Target, the ascorbate-specific PTS system EIIA component of Enterococcus (possibly a single domain of it): MLKEQLIGQTMFVEAIDSWQEAIQMGARPLLEKGIIEESYVEAMIQNVLDNGNYIILLPKVAMPHARPEHGSNGIGMTFLHLKEPVMFPGEEPVEVLFTLSSDSPDGHLELIANLGELLSNEELYQKLFEVETEQALFDLIKE

Starting binder, a nanobody: EVQLVESGGGVVQPGGSLRLSCVASRILAILLRAAWYRQTPGNQRDWLATINLGGRTNYADSVKGRFTVSRDNAKNTVYLQMNSLRPEDTALYYCRDQIIDYWGQGTLVTVSS

The site combined a target loop running from Gly52 to Leu58 with a helical face extending from Pro105 to Ser120, along with Met63, His65 and Arg67. The nanobody's CDR2 lay along that loop, while CDR1 and CDR3 reached the helical face. Residues are numbered sequentially along each chain, not by an antibody convention. Every structure and outcome here was a computational prediction, and none was measured at the bench.

## Candidate 1: positions 30 and 52

With histidine in place of Ile30 and threonine in place of Asn52, predicted affinity held level. Ile30 had only grazed the target's Gly116 and Ser120, whereas histidine rested against both and Glu117, and hydrogen-bonded to Ser120. Thr52 kept the packing on target Leu57, but the backbone hydrogen bond moved there from Ile56. The added contacts brought no net benefit, and the starting sequence remained the working design.

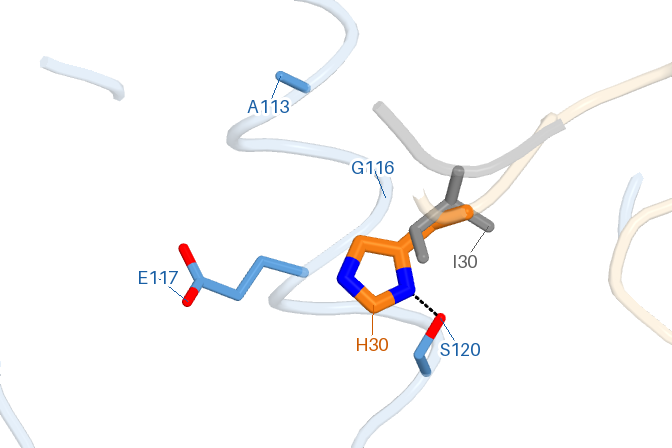
Histidine in place of Ile30 near target Gly116, Glu117 and Ser120, with the old side chain gray, the new one orange and the target blue. Here and below, any dashes link polar atoms that lie close in one sampled model; the discussion ignores those that don't recur across predictions.

## Candidate 2: positions 32 and 102

Tyrosine in place of Leu32 and leucine in place of Tyr102 brought a large predicted loss. Leu32 had sat against the target's hydrophobic Leu57 and Ile112, while Tyr102 only brushed Asp106 and Leu109. The candidate had no reliable pose, so new contacts could not be read, but an aromatic ring may have fitted poorly at 32.

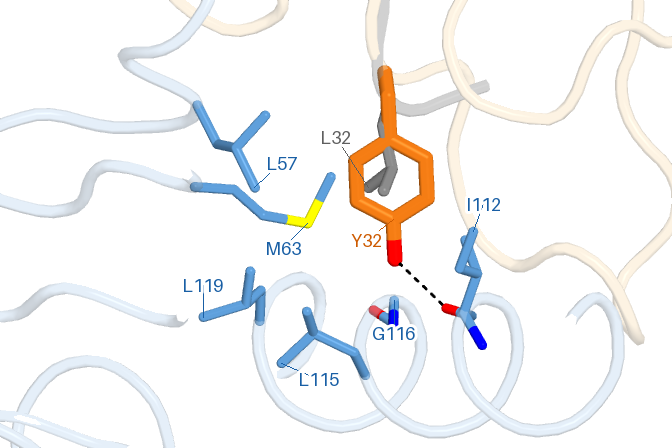
Tyrosine in place of Leu32, near target Leu57, Met63 and Ile112.

## Candidate 3: positions 28, 53, 54 and 102

This candidate had glutamine in place of Leu28, isoleucine in place of Leu53, aspartate in place of Gly54 and alanine in place of Tyr102. Predicted affinity fell, and the placement became uncertain. Leu28 and Tyr102 had been peripheral, but Leu53 had packed on target Leu58 and Leu119, and Gly54 had hydrogen-bonded to Leu57, backbone to backbone. So close an approach may have left little room for a side chain at 54.

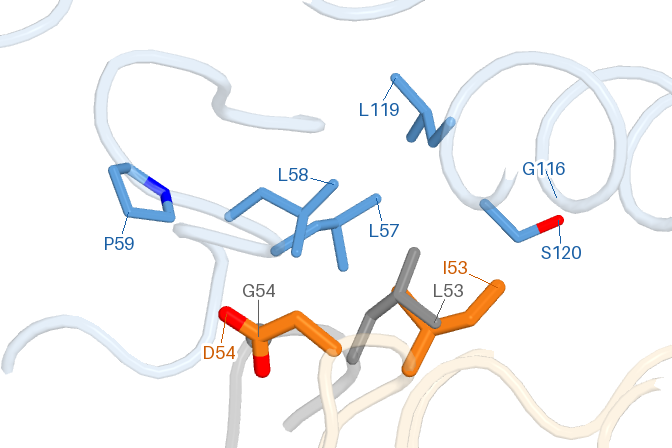
Isoleucine in place of Leu53 and aspartate in place of Gly54, near target Leu57, Leu58 and Leu119.

## Candidate 4: positions 30, 53, 56 and 100

Histidine in place of Ile30, methionine in place of Leu53, leucine in place of Arg56 and asparagine in place of Ile100 produced a large predicted gain. Flexible Met53 kept the contacts with target Leu58 and Leu119, reached Gly116 and Ser120, and added a backbone hydrogen bond to Leu57. Asn100 still lay on target Leu109 but also hydrogen-bonded to His108, as did the backbone of the binder's Ile99. His30 settled against target Gly116 and Glu117. Leu56 stayed on target Asn53 but gave up arginine's salt bridge to Glu92.

Broader packing and new hydrogen bonds plausibly outweighed that lost charge pair, though no single replacement could be credited. All four entered the working design.

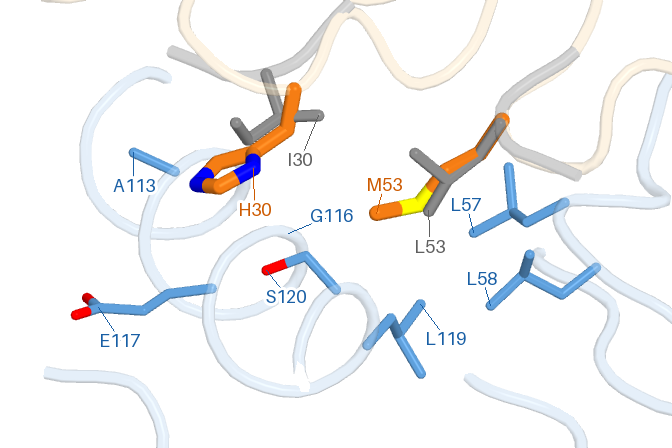
Methionine in place of Leu53 and histidine in place of Ile30, near target Leu58, Gly116, Glu117 and Leu119.

## Candidate 5: positions 28, 52, 56 and 99

Asparagine in place of Leu28, lysine in place of Asn52, phenylalanine in place of Leu56 and valine in place of Ile99 lowered predicted affinity sharply. No dependable complex emerged. Leu28 had been marginal, Leu56 had touched target Asn53, and Ile99 had packed on Met63, His65 and Ile112. Asn52 had hydrogen-bonded to the target's Ile56 backbone, a close fit that a long, charged lysine may have disturbed.

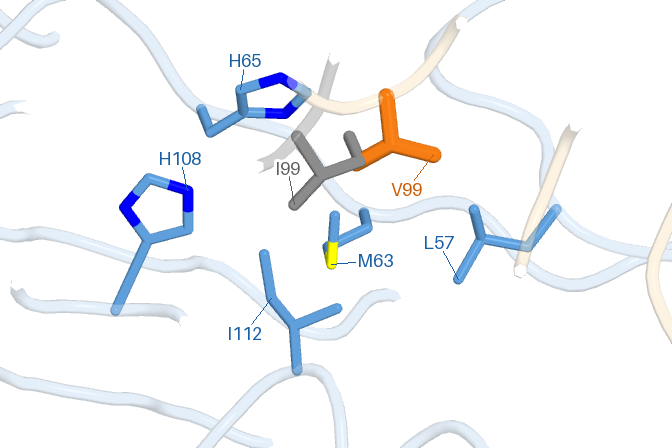
Valine in place of Ile99, near target Met63, His65, His108 and Ile112.

## Candidate 6: positions 53, 54 and 99

Leucine in place of Met53, isoleucine in place of Gly54 and valine in place of Ile99 gave a steep predicted loss. The binding mode was unresolved. Leucine at 53 had been compatible with the starting pose, and valine only shortened the side chain at 99. The likelier culprit was a branched side chain at 54, where glycine had met the backbone of target Leu57.

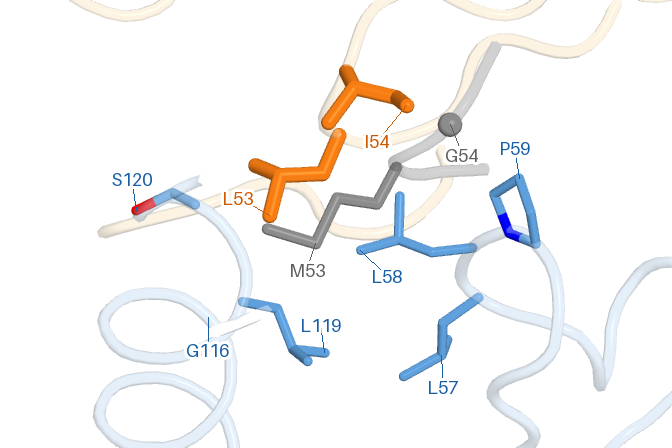
Leucine in place of Met53 and isoleucine in place of Gly54, near target Leu57, Leu58 and Leu119.

## Candidate 7: positions 32, 100 and 101

Predicted affinity fell far with glutamine in place of Leu32, serine in place of Asn100 and glutamate in place of Asp101. No trustworthy pose remained to inspect. Glutamine put a polar amide where leucine had met target Leu57, Met63 and Ile112, and serine may have been too short to reproduce asparagine's bond to His108. Asp101 had only skimmed target Pro105.

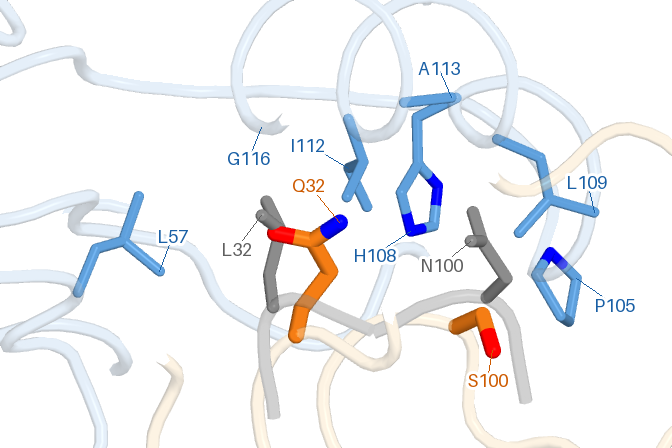
Glutamine in place of Leu32 and serine in place of Asn100, near target Leu57, His108, Leu109 and Ile112.

## Candidate 8: positions 33 and 99

Aspartate in place of Arg33 and glutamine in place of Ile99 led to a heavy predicted loss. Arg33 had lain on target Tyr54 and hydrogen-bonded to its backbone and to His65, while Ile99 had covered Met63 and Ile112. The candidate could not be placed with confidence, perhaps because both new side chains were too polar for these largely nonpolar surfaces.

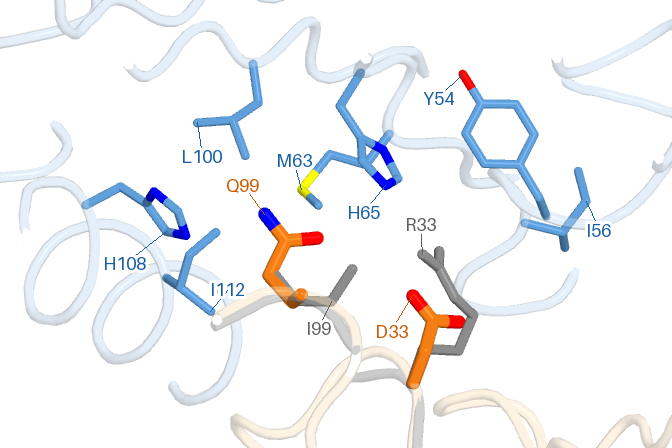
Glutamine in place of Ile99 and aspartate in place of Arg33, laid onto the earlier design's pose near target Tyr54, Met63 and Ile112.

## Candidate 9: positions 28, 33, 99 and 100

Here isoleucine stood in place of Leu28, lysine in place of Arg33, and leucine in place of both Ile99 and Asn100. Predicted affinity dropped steeply, leaving no credible pose. Leucine at 100 could not supply asparagine's hydrogen bond to target His108, and leucine at 99 branched differently from the isoleucine that had fitted against Met63 and Ile112. The other two replacements were conservative, but could not be cleared.

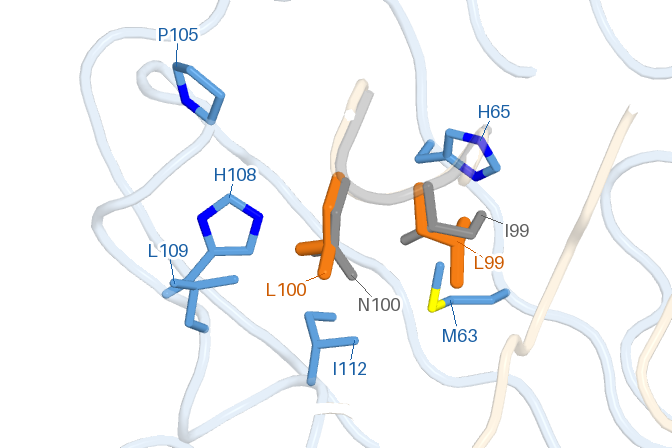
Leucine in place of Ile99 and of Asn100, near target Met63, His108, Leu109 and Ile112.

## Candidate 10: positions 27, 32 and 99

Leucine in place of Ile27, isoleucine in place of Leu32 and leucine in place of Ile99 caused a large predicted loss. Ile27 had rested on target Leu109, and the other two had shared Met63 and Ile112. Each replacement merely exchanged isomers, yet the pose became unreliable, suggesting that shape mattered here as well as hydrophobicity.

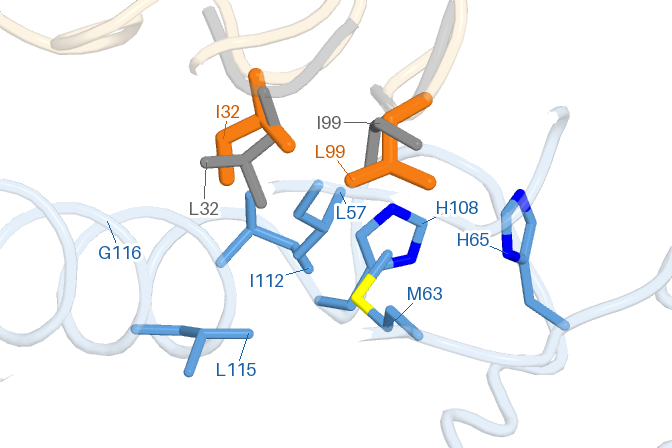
Leucine in place of Ile99 and isoleucine in place of Leu32, laid onto the earlier design's pose near target Leu57, Met63 and Ile112.

## Candidate 11: positions 27, 52, 100 and 102

With leucine in place of Ile27, Asn52 and Asn100, and glutamate in place of Tyr102, predicted affinity fell greatly. Ile27 had touched target Leu109, and the other three had hydrogen-bonded to the Ile56 backbone, His108 and Asp106, respectively. No firm pose was found. Leucine side chains cannot form such bonds, and glutamate may have been repelled by Asp106.

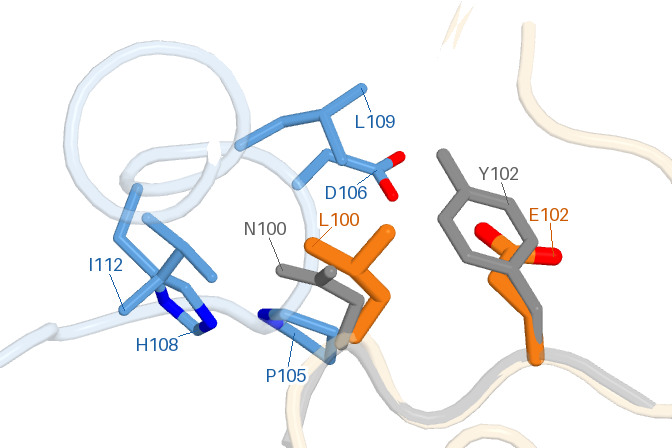
Leucine in place of Asn100 and glutamate in place of Tyr102, laid onto the earlier design's pose near target Asp106, His108 and Leu109.

## Candidate 12: positions 29, 33 and 52

Arginine in place of Ala29, isoleucine in place of Arg33 and threonine in place of Asn52 raised predicted affinity. Arg29 formed a salt bridge with target Glu117, where alanine had made no lasting contact. Ile33 surrendered arginine's hydrogen bonds but packed on target Tyr54 and Leu57. Thr52 kept the bond to the Ile56 backbone while nestling against Tyr54, Ile56 and Leu57. The binder's Leu56 also reached target Ile56, although Met53 slipped off Gly116.

Threonine at 52 had been part of the neutral first candidate, so any benefit may have depended on its neighbors. All three replacements joined the working design.

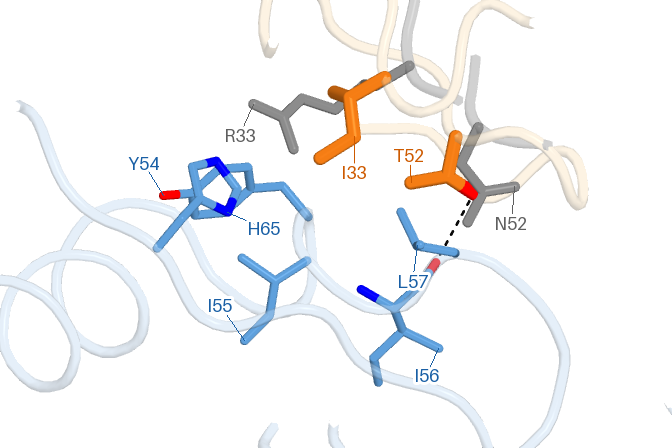
Threonine in place of Asn52 and isoleucine in place of Arg33, near target Tyr54, Ile56 and Leu57.

## Candidate 13: positions 27, 32 and 52

A large predicted loss followed from histidine in place of Ile27, aspartate in place of Leu32 and tyrosine in place of Thr52. The complex was poorly defined. Ile27 had by then only grazed target Leu109, but aspartate may have buried a charge against Leu57, Met63 and Ile112, and tyrosine was probably too bulky for threonine's niche beside Tyr54 and Ile56.

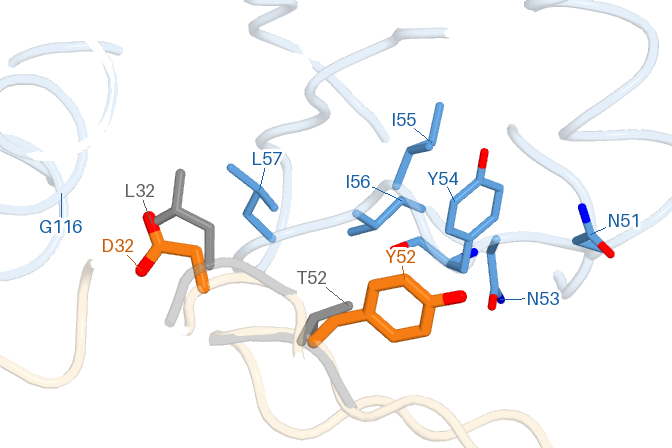
Tyrosine in place of Thr52 and aspartate in place of Leu32, laid onto the earlier design's pose near target Tyr54, Ile56 and Leu57.

## Candidate 14: positions 56 and 58

Threonine in place of Leu56 and lysine in place of Asn58 reduced predicted affinity. Leucine had packed on target Asn53 and Ile56, whereas the shorter threonine held no stable contact. Lys58 traded asparagine's hydrogen bond to target Asn53 for bonds to the backbone of Asp50 and Asn51, with packing on Asn51. These apparently did not repay what was lost.

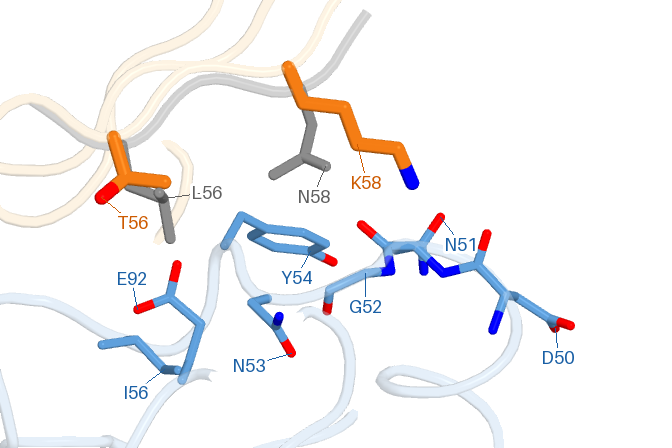
Lysine in place of Asn58 and threonine in place of Leu56, near target Asp50, Asn51, Asn53 and Ile56.

## Candidate 15: positions 96 and 99

Glutamine in place of Arg96 and valine in place of Ile99 yielded a predicted gain. Arg96 had stood close to the target's like-charged Arg67. Neutral glutamine made no persistent contact, and the binder's Asp101 now formed a salt bridge with Arg67. Val99 kept Met63 and Ile112 and made a backbone hydrogen bond to target His108. It left His65, which the binder's Gln98 now packed against and hydrogen-bonded to.

Relief of repulsion was a plausible contributor. Valine had also appeared in candidates 5 and 6, so their losses probably arose from other replacements or from the combinations. Gln96 and Val99 were carried into the working design.

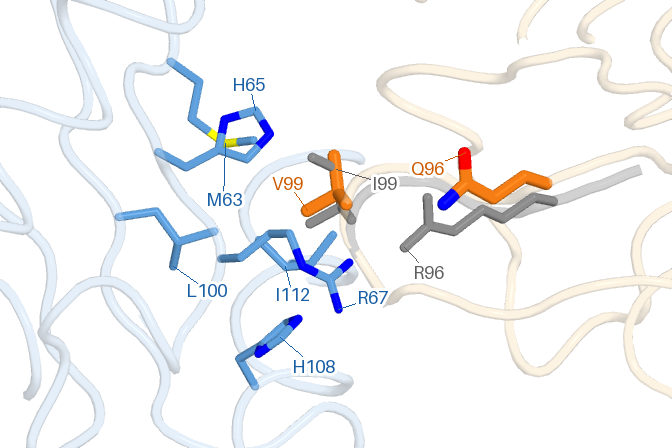
Valine in place of Ile99 and glutamine in place of Arg96, near target Met63, His65, Arg67 and Ile112.

## Candidate 16: positions 50, 58 and 101

Isoleucine in place of Thr50, arginine in place of Asn58 and isoleucine in place of Asp101 sent predicted affinity far down. No convincing pose survived. Thr50 had scarcely met target Tyr54, but Asn58 had hydrogen-bonded to Asn53 and Asp101 had paired with Arg67. Isoleucine could not keep that salt bridge, and arginine, like lysine before it, may have been too long for the Asn53 bond.

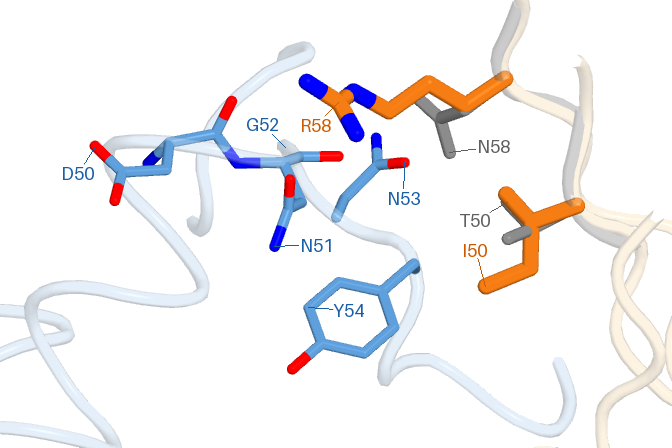
Arginine in place of Asn58 and isoleucine in place of Thr50, laid onto the earlier design's pose near target Asn53 and Tyr54.

## The resulting design

Candidate 15 was the best overall, combining the replacements of candidates 4, 12 and 15. Its modelled interface was confident and its predicted affinity far above that of the starting binder, although Arg29's salt bridge was not among its final contacts.

Final sequence: EVQLVESGGGVVQPGGSLRLSCVASRILRHLLIAAWYRQTPGNQRDWLATITMGGLTNYADSVKGRFTVSRDNAKNTVYLQMNSLRPEDTALYYCQDQVNDYWGQGTLVTVSS

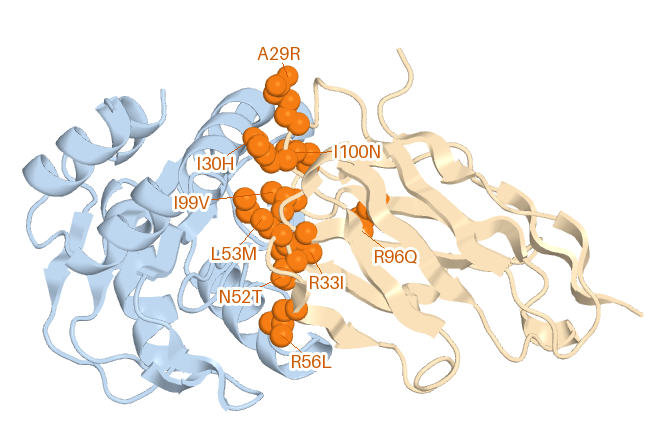
The whole final complex, with the target pale blue, the binder pale orange and the side chains that differ from the start as orange spheres.

Because replacements always came in groups, the preferences at single positions remained inferences. The predictions favored well-fitted aliphatic side chains on the target's Tyr54, Leu57, Met63 and Ile112: leucine at binder position 32, isoleucine at 33 and valine at 99. Along the target's loop they favored a small hydrogen-bonding residue at 52, methionine at 53 reaching Leu58 and Leu119, glycine at 54 and leucine at 56.

Around that core they favored polar partners: binder His30 beside target Glu117, Asn58 for Asn53, Gln98 for His65, Asn100 for His108, Asp101 for Arg67 and Tyr102 for Asp106. They argued against positive charge near target Arg67, polar side chains at binder positions 32 and 99, large ones at 52 and added bulk at 54. Even exchanges between leucine and isoleucine at the core came with predicted losses.